Researcher: The target is a cold-shock protein from Auritidibacter.

Target sequence: MPTGKVKFYDAEKGFGFIRTDDGQDIHLPSSALPAEVNKVRAGTRVEFGLAESRRGPQALSVQFLEKTPSVVKNTRPHAHDMASVVDDLIRLLDHASTELRKGKYPSSHQAQRIAQVMRRVADDFDA

Starting minibinder: SEEEEEEEEDEEELRRLKRMLERRLRAVKASGSPEALQRFIDEVMDRMQDPMLSPSMQQFLFDFLMEAIAMQ

A model of the two together, with the target as the first chain:
Amino acid sequence: MPTGKVKFYDAEKGFGFIRTDDGQDIHLPSSALPAEVNKVRAGTRVEFGLAESRRGPQALSVQFLEKTPSVVKNTRPHAHDMASVVDDLIRLLDHASTELRKGKYPSSHQAQRIAQVMRRVADDFDA
Amino acid sequence: SEEEEEEEEDEEELRRLKRMLERRLRAVKASGSPEALQRFIDEVMDRMQDPMLSPSMQQFLFDFLMEAIAMQ
Repeated sequence: MPTGKVKFYDAEKGFGFIRTDDGQDIHLPSSALPAEVNKVRAGTRVEFGLAESRRGPQALSVQFLEKTPSVVKNTRPHAHDMASVVDDLIRLLDHASTELRKGKYPSSHQAQRIAQVMRRVADDFDA
Repeated sequence: SEEEEEEEEDEEELRRLKRMLERRLRAVKASGSPEALQRFIDEVMDRMQDPMLSPSMQQFLFDFLMEAIAMQ
């Protein structure tokens, strides 16, 4: 099955495009995506089938290849729960900033945790 | 009226865009450069992402983009 990266997907308009690993652009209709998917970030790696349409080939049965795809769920946390997560991120960033001013970088483990929380917060705001 | 003038201006903008894009596609096609075609397709895709796009402009850009992609 072909693989590629999503160029963009506009859920409101119901279409997007995938660029295959061979450099071909393919129409991505909303019908090719799982029903609960409401947002797909540019650069998301996908595997997909091809279908012929009157306008040429289009994607079919899209599957996400990365273990943590940039897919935003329809549900968003309650505001007070989100505020708690945002407060935790602020504390993590404040600590990192203090150590950087002393000339100390976060360890690889700490940096990965910060990135993970940032990605979670970004995804929840995008919901 | 002002509404009629705005509609005429929008239609004229669409016709100008159509002519410009068609002329550019012909030039890219004549160049025979796959890279130039790819860059042109990327530009059209960027135009399609404008949230202020009218429905008629969106339909035109989509149809035009599909034609350009078929040339790859």

Modeller: All structures and binding outcomes discussed here are computed predictions, not measurements.

Researcher: The first mutant combines M45Y and L65F. In the binder, M45 on helix 2 rests against target K7, F8, F17 and D25, while L65 on helix 3 touches F17. What happens?

Modeller: Predicted binding is far weaker, and no reliable bound arrangement emerges. Two added rings near target F17 may crowd each other, but neither mutation can be blamed individually. The starting design remains the reference.

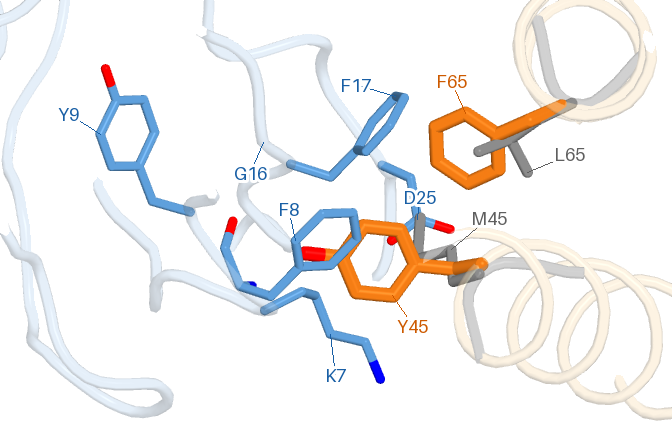
M45Y and L65F overlaid on the earlier pose near target K7, F8, F17 and D25, with old side chains gray, new ones orange and target residues blue. The close-ups each come from a single predicted structure, whose polar contacts are dashed; the text counts only contacts that most of the models share.

Researcher: What if M45Y comes with I69F? Binder I69, on helix 3, contacts target F17 and D25.

Modeller: This mutant is also far inferior by the score, and its placement is uncertain. The combined bulk may not fit against the target's strands.

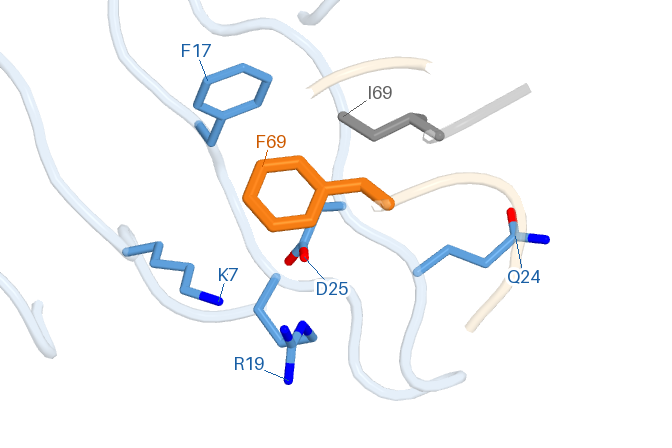
I69F with target F17, R19, Q24 and D25.

Researcher: How about I41M, on helix 2, where the isoleucine only grazes target D25?

Modeller: The modelled interface improves, making this the reference. The methionine just brushes target R19 and D25, while binder Q38 gains a backbone hydrogen bond with R19, so the benefit may be indirect.

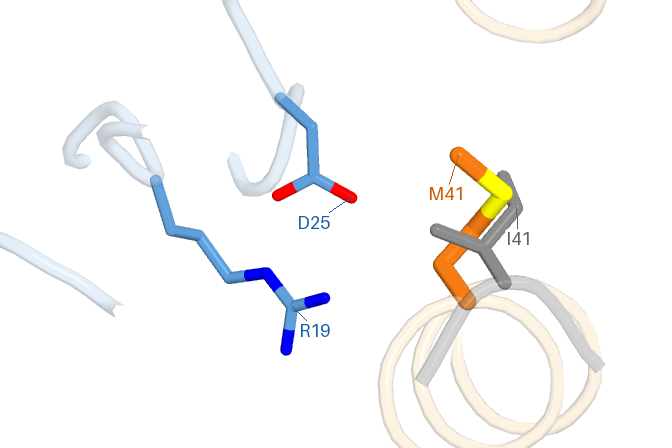
I41M beside target R19 and D25.

Researcher: Now M45Y is paired with A70Q. Binder M45 lies against target K7, F8, F17 and D25, and A70, on helix 3, hardly reaches target R55.

Modeller: Predicted binding is stronger, and both mutations join the reference. The tyrosine packs against target K7, F17 and D25 and hydrogen-bonds to D25. The glutamine lies along R55, in a target loop, and hydrogen-bonds to its backbone. Either bond could contribute. Since tyrosine fits here, the earlier losses may stem from its partner mutations.

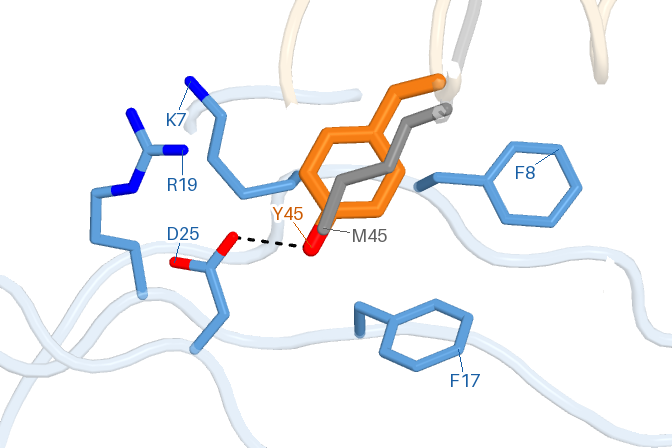
M45Y among target K7, F8, F17, R19 and D25.

Researcher: What about Q38F with Y45H? Binder Q38, on helix 2, packs against target R19 and has backbone hydrogen bonds with R19 and G23; Y45 bonds to target D25.

Modeller: The pair is expected to reduce affinity sharply, leaving no dependable pose. Phenylalanine lacks glutamine's polar amide, and histidine may be too short to replace the tyrosine hydroxyl.

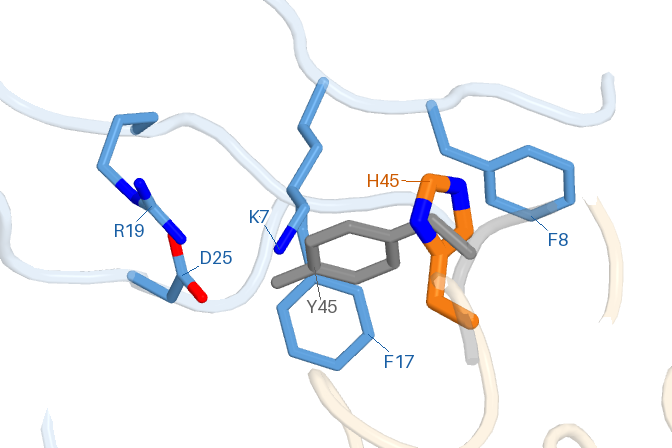
Y45H among target K7, F8, F17, R19 and D25.

Researcher: And L53M with M66K? Binder L53 is a loop residue without a lasting target contact, while M66, on helix 3, touches target F17, H27 and R55.

Modeller: The modelled interface deteriorates badly. M53 gains a backbone hydrogen bond with target R113, and K66 meets target F15 and F17 but brings its positive charge close to R55. Binder M48, Q49 and Q58 lose contacts with target F15, F8 and K13, respectively, despite some new packing elsewhere. Charge repulsion is a plausible cause, though the mutations are not separated.

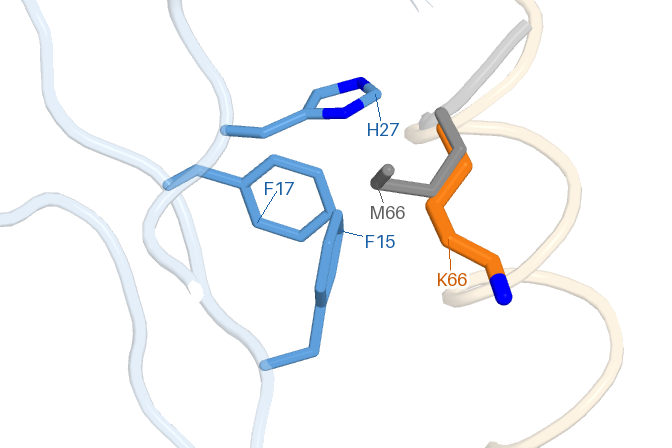
M66K near target F15, F17 and H27, with the old binder overlaid on the new pose.

Researcher: What does I69F do alone? In the reference, I69 sits against target F17, D25, I26 and H27.

Modeller: It is predicted to be very harmful, and the binder cannot be placed with confidence. This patch of strand probably suits a compact branched side chain better than a broad ring.

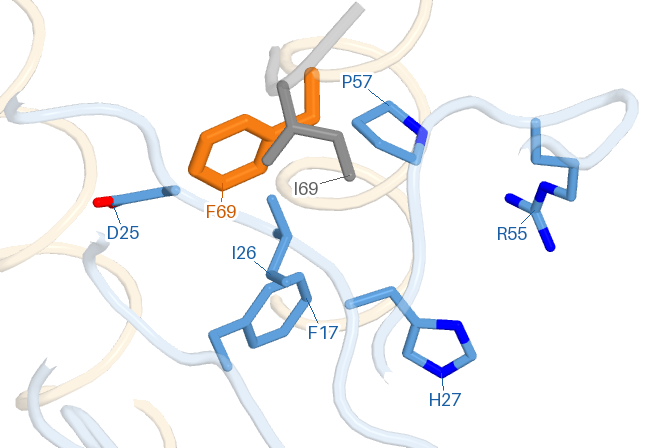
I69F overlaid on the earlier pose near target F17, D25, I26 and H27.

Researcher: Suppose that isoleucine changes through I69Q, together with Q72N. The binder's terminal Q72 touches target Q24 and D25 and hydrogen-bonds to the D25 backbone.

Modeller: Predicted binding is much weaker, with no trustworthy pose. Glutamine may sacrifice hydrophobic packing, and the shorter asparagine may miss the backbone.

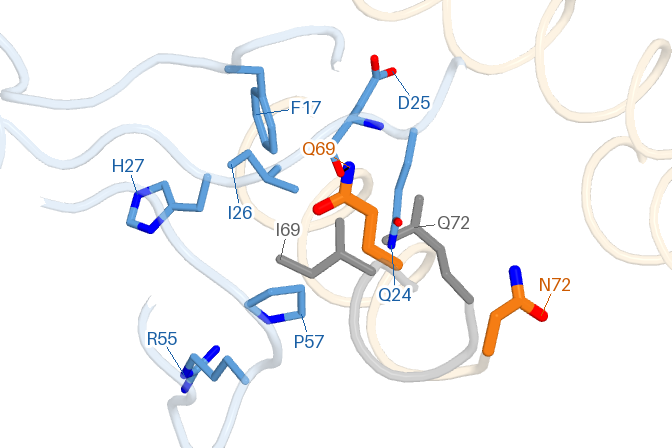
I69Q and Q72N with target F17, Q24, D25, I26 and H27.

Researcher: How do Y45W and F62I fare? Y45 supplies packing and the bond to target D25, and binder F62, on helix 3, meets target F15, F17 and H27.

Modeller: They are far inferior by the score, and the bound arrangement is unclear. Tryptophan adds bulk and removes the hydroxyl, while isoleucine takes a ring out of an aromatic cluster. Either could be costly.

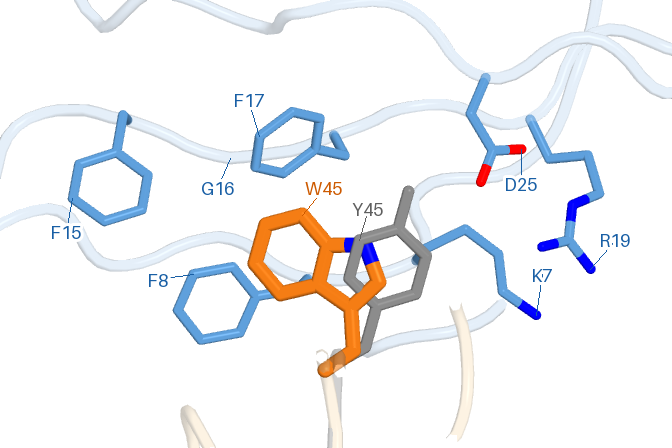
Y45W overlaid on the earlier pose near target K7, F8, F17 and D25.

Researcher: D63Q neutralizes a helix 3 residue that forms a salt bridge with target R55. What follows?

Modeller: It is expected to reduce affinity, though less drastically. The glutamine scarcely touches R55, and new packing of binder F62 against that arginine apparently cannot replace the charge pair.

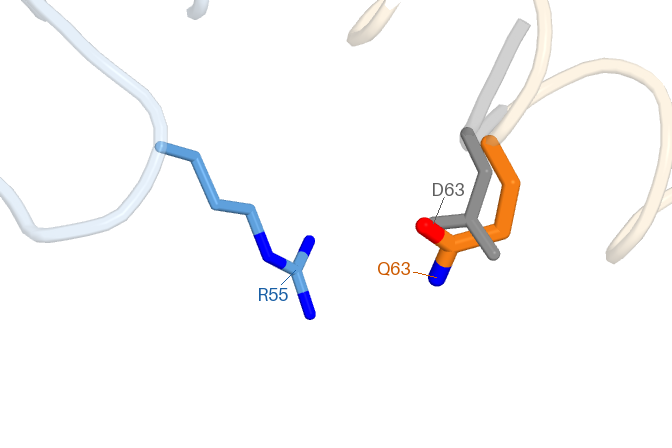
D63Q beside target R55, with the old binder overlaid on the new pose.

Researcher: And D42N, on helix 2, where the aspartate forms salt bridges with target K7 and R19?

Modeller: Predicted binding becomes far weaker, without a reliable pose. Asparagine is nearly the same size, which suggests that the negative charge matters.

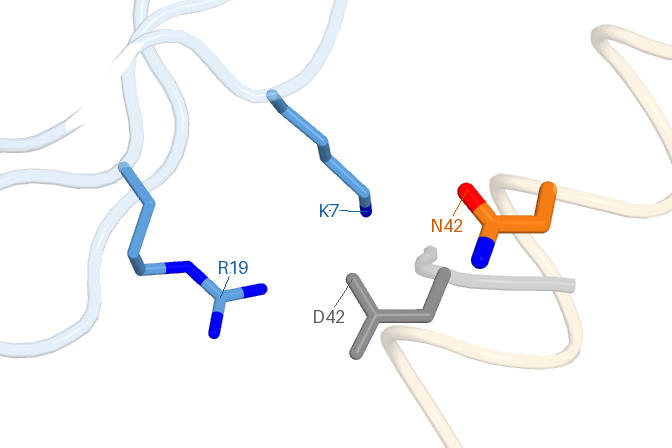
D42N with target K7 and R19.

Researcher: What about Q38M with Q70H? Binder Q38 engages target R19 and G23, and Q70 bonds to the backbone of target R55.

Modeller: Together they are predicted to be very harmful, and the binder's position is uncertain. Losing the amides may disrupt hydrogen bonding on either helix.

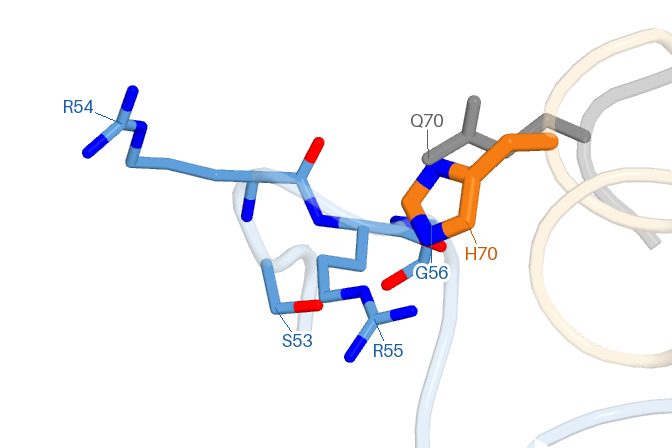
Q70H overlaid on the earlier pose near target S53, R54, R55 and G56.

Researcher: Y45D replaces the ring lying against target K7, F17 and D25. How does that compare?

Modeller: It is far inferior by the score and yields no convincing pose. Aspartate could attract K7, but it probably gives up the F17 packing and repels D25.

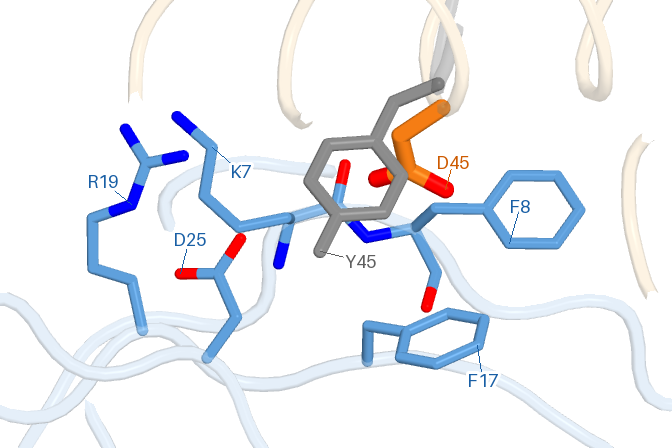
Y45D overlaid on the earlier pose near target K7, F17 and D25.

Researcher: D42E lengthens the acid that pairs with target K7 and R19. What is the prediction?

Modeller: A large reduction in affinity is expected, again with uncertain placement. The charge is unchanged, so these salt bridges seem to depend on aspartate's reach too.

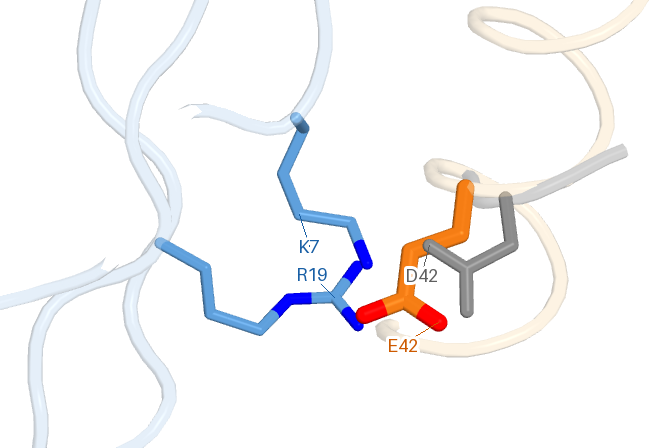
D42E overlaid on the earlier pose beside target K7 and R19.

Researcher: What about M48I, on helix 2, where methionine rests on target F8 and F15?

Modeller: It is predicted to be helpful and enters the reference. Isoleucine touches the same rings, so the contacts alone don't explain the gain. A less flexible side chain may lose less freedom on binding.

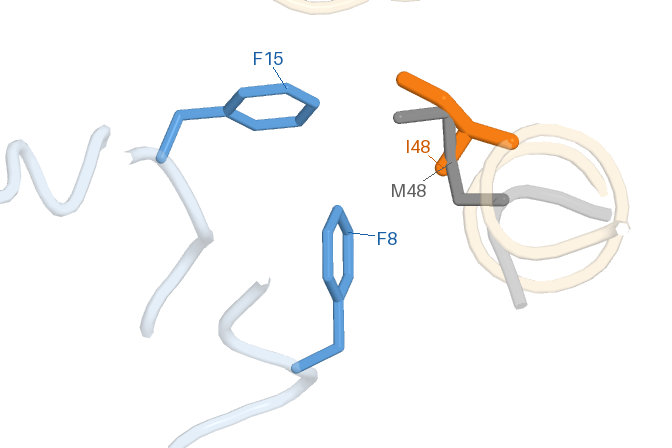
M48I with target F8 and F15.

Researcher: And Q58K, on helix 3, where glutamine leans on target K13?

Modeller: Predicted binding is about the same, so the reference keeps Q58. The lysine still touches K13 and adds a salt bridge with target D10. The neighboring positive charge, or the cost of shedding water, may offset that attraction.

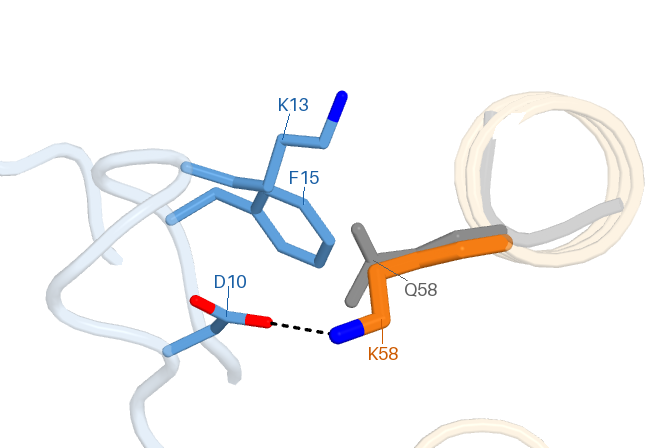
Q58K near target D10, K13 and F15, with the old binder overlaid on the new pose.

Researcher: How does F62S do with I69F? Binder F62 contacts target F15, F17 and H27, and I69 covers target F17, D25, I26 and H27.

Modeller: The modelled interface deteriorates greatly, and the binder shifts. S62 hydrogen-bonds to target D10, while F69 keeps isoleucine's partners. Binder D63, L65 and M66 pick up target K13, F8 and F15, respectively, but Q38 loses its backbone bond with target R19, and I48 and Q49 leave target F15 and F8. Removing one ring and adding another may pull helix 2 out of position.

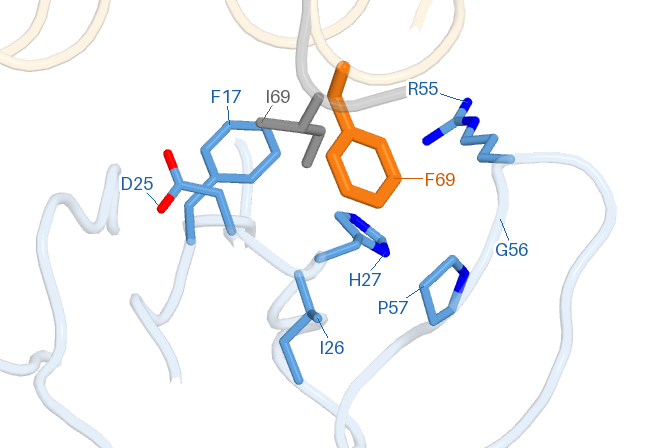
I69F near target F17, D25, I26 and H27, with the old binder overlaid on the new pose.

Researcher: And I69F alone, now that the reference carries M48I? I69 still touches the same target residues.

Modeller: Predicted binding is again far weaker, with no secure pose. The ring seems too bulky in this background as well.

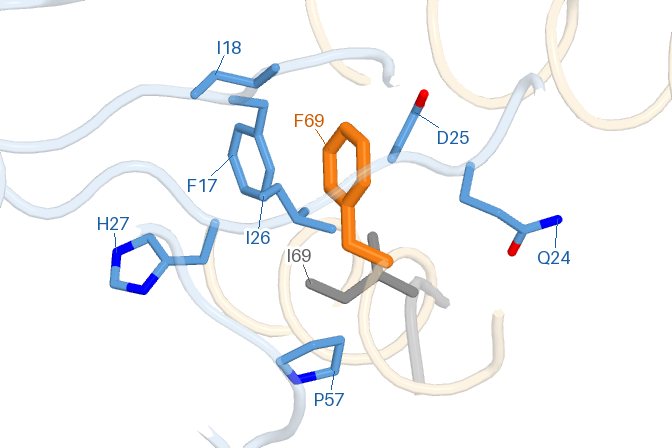
I69F overlaid on the earlier pose near target F17, D25, I26 and H27.

Researcher: Which design is best overall?

Modeller: The one carrying I41M, M45Y, M48I and A70Q. Its predicted binding is far stronger than the starting design's, and its interface is modelled with confidence.

Final sequence: SEEEEEEEEDEEELRRLKRMLERRLRAVKASGSPEALQRFMDEVYDRIQDPMLSPSMQQFLFDFLMEAIQMQ

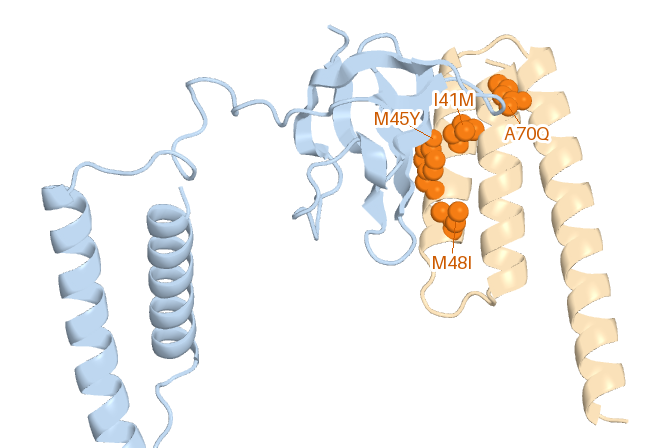
The final complex, with the target pale blue, the binder pale orange and the mutated side chains as orange spheres.

Researcher: What does this target want from a binder?

Modeller: The predictions favor helices 2 and 3 covering the target's aromatic face of F8, F15, F17 and H27. The binder does this with compact isoleucines at 48 and 69, a ring at 62, hydrophobic L65 and M66, and a tyrosine at 45 that also bonds to target D25. Methionine is favored at 41, on the fringe.

Around that core, the predictions favor aspartate at 42 for target K7 and R19, an acid at 63 for target R55, and glutamines at 38, 70 and 72, which take part in backbone hydrogen bonds. They argue against phenylalanine at 69, aspartate at 45, and neutralizing or lengthening D42. A positive charge at 66 and loss of the ring at 62 also look unfavorable, though that evidence comes only from paired mutations.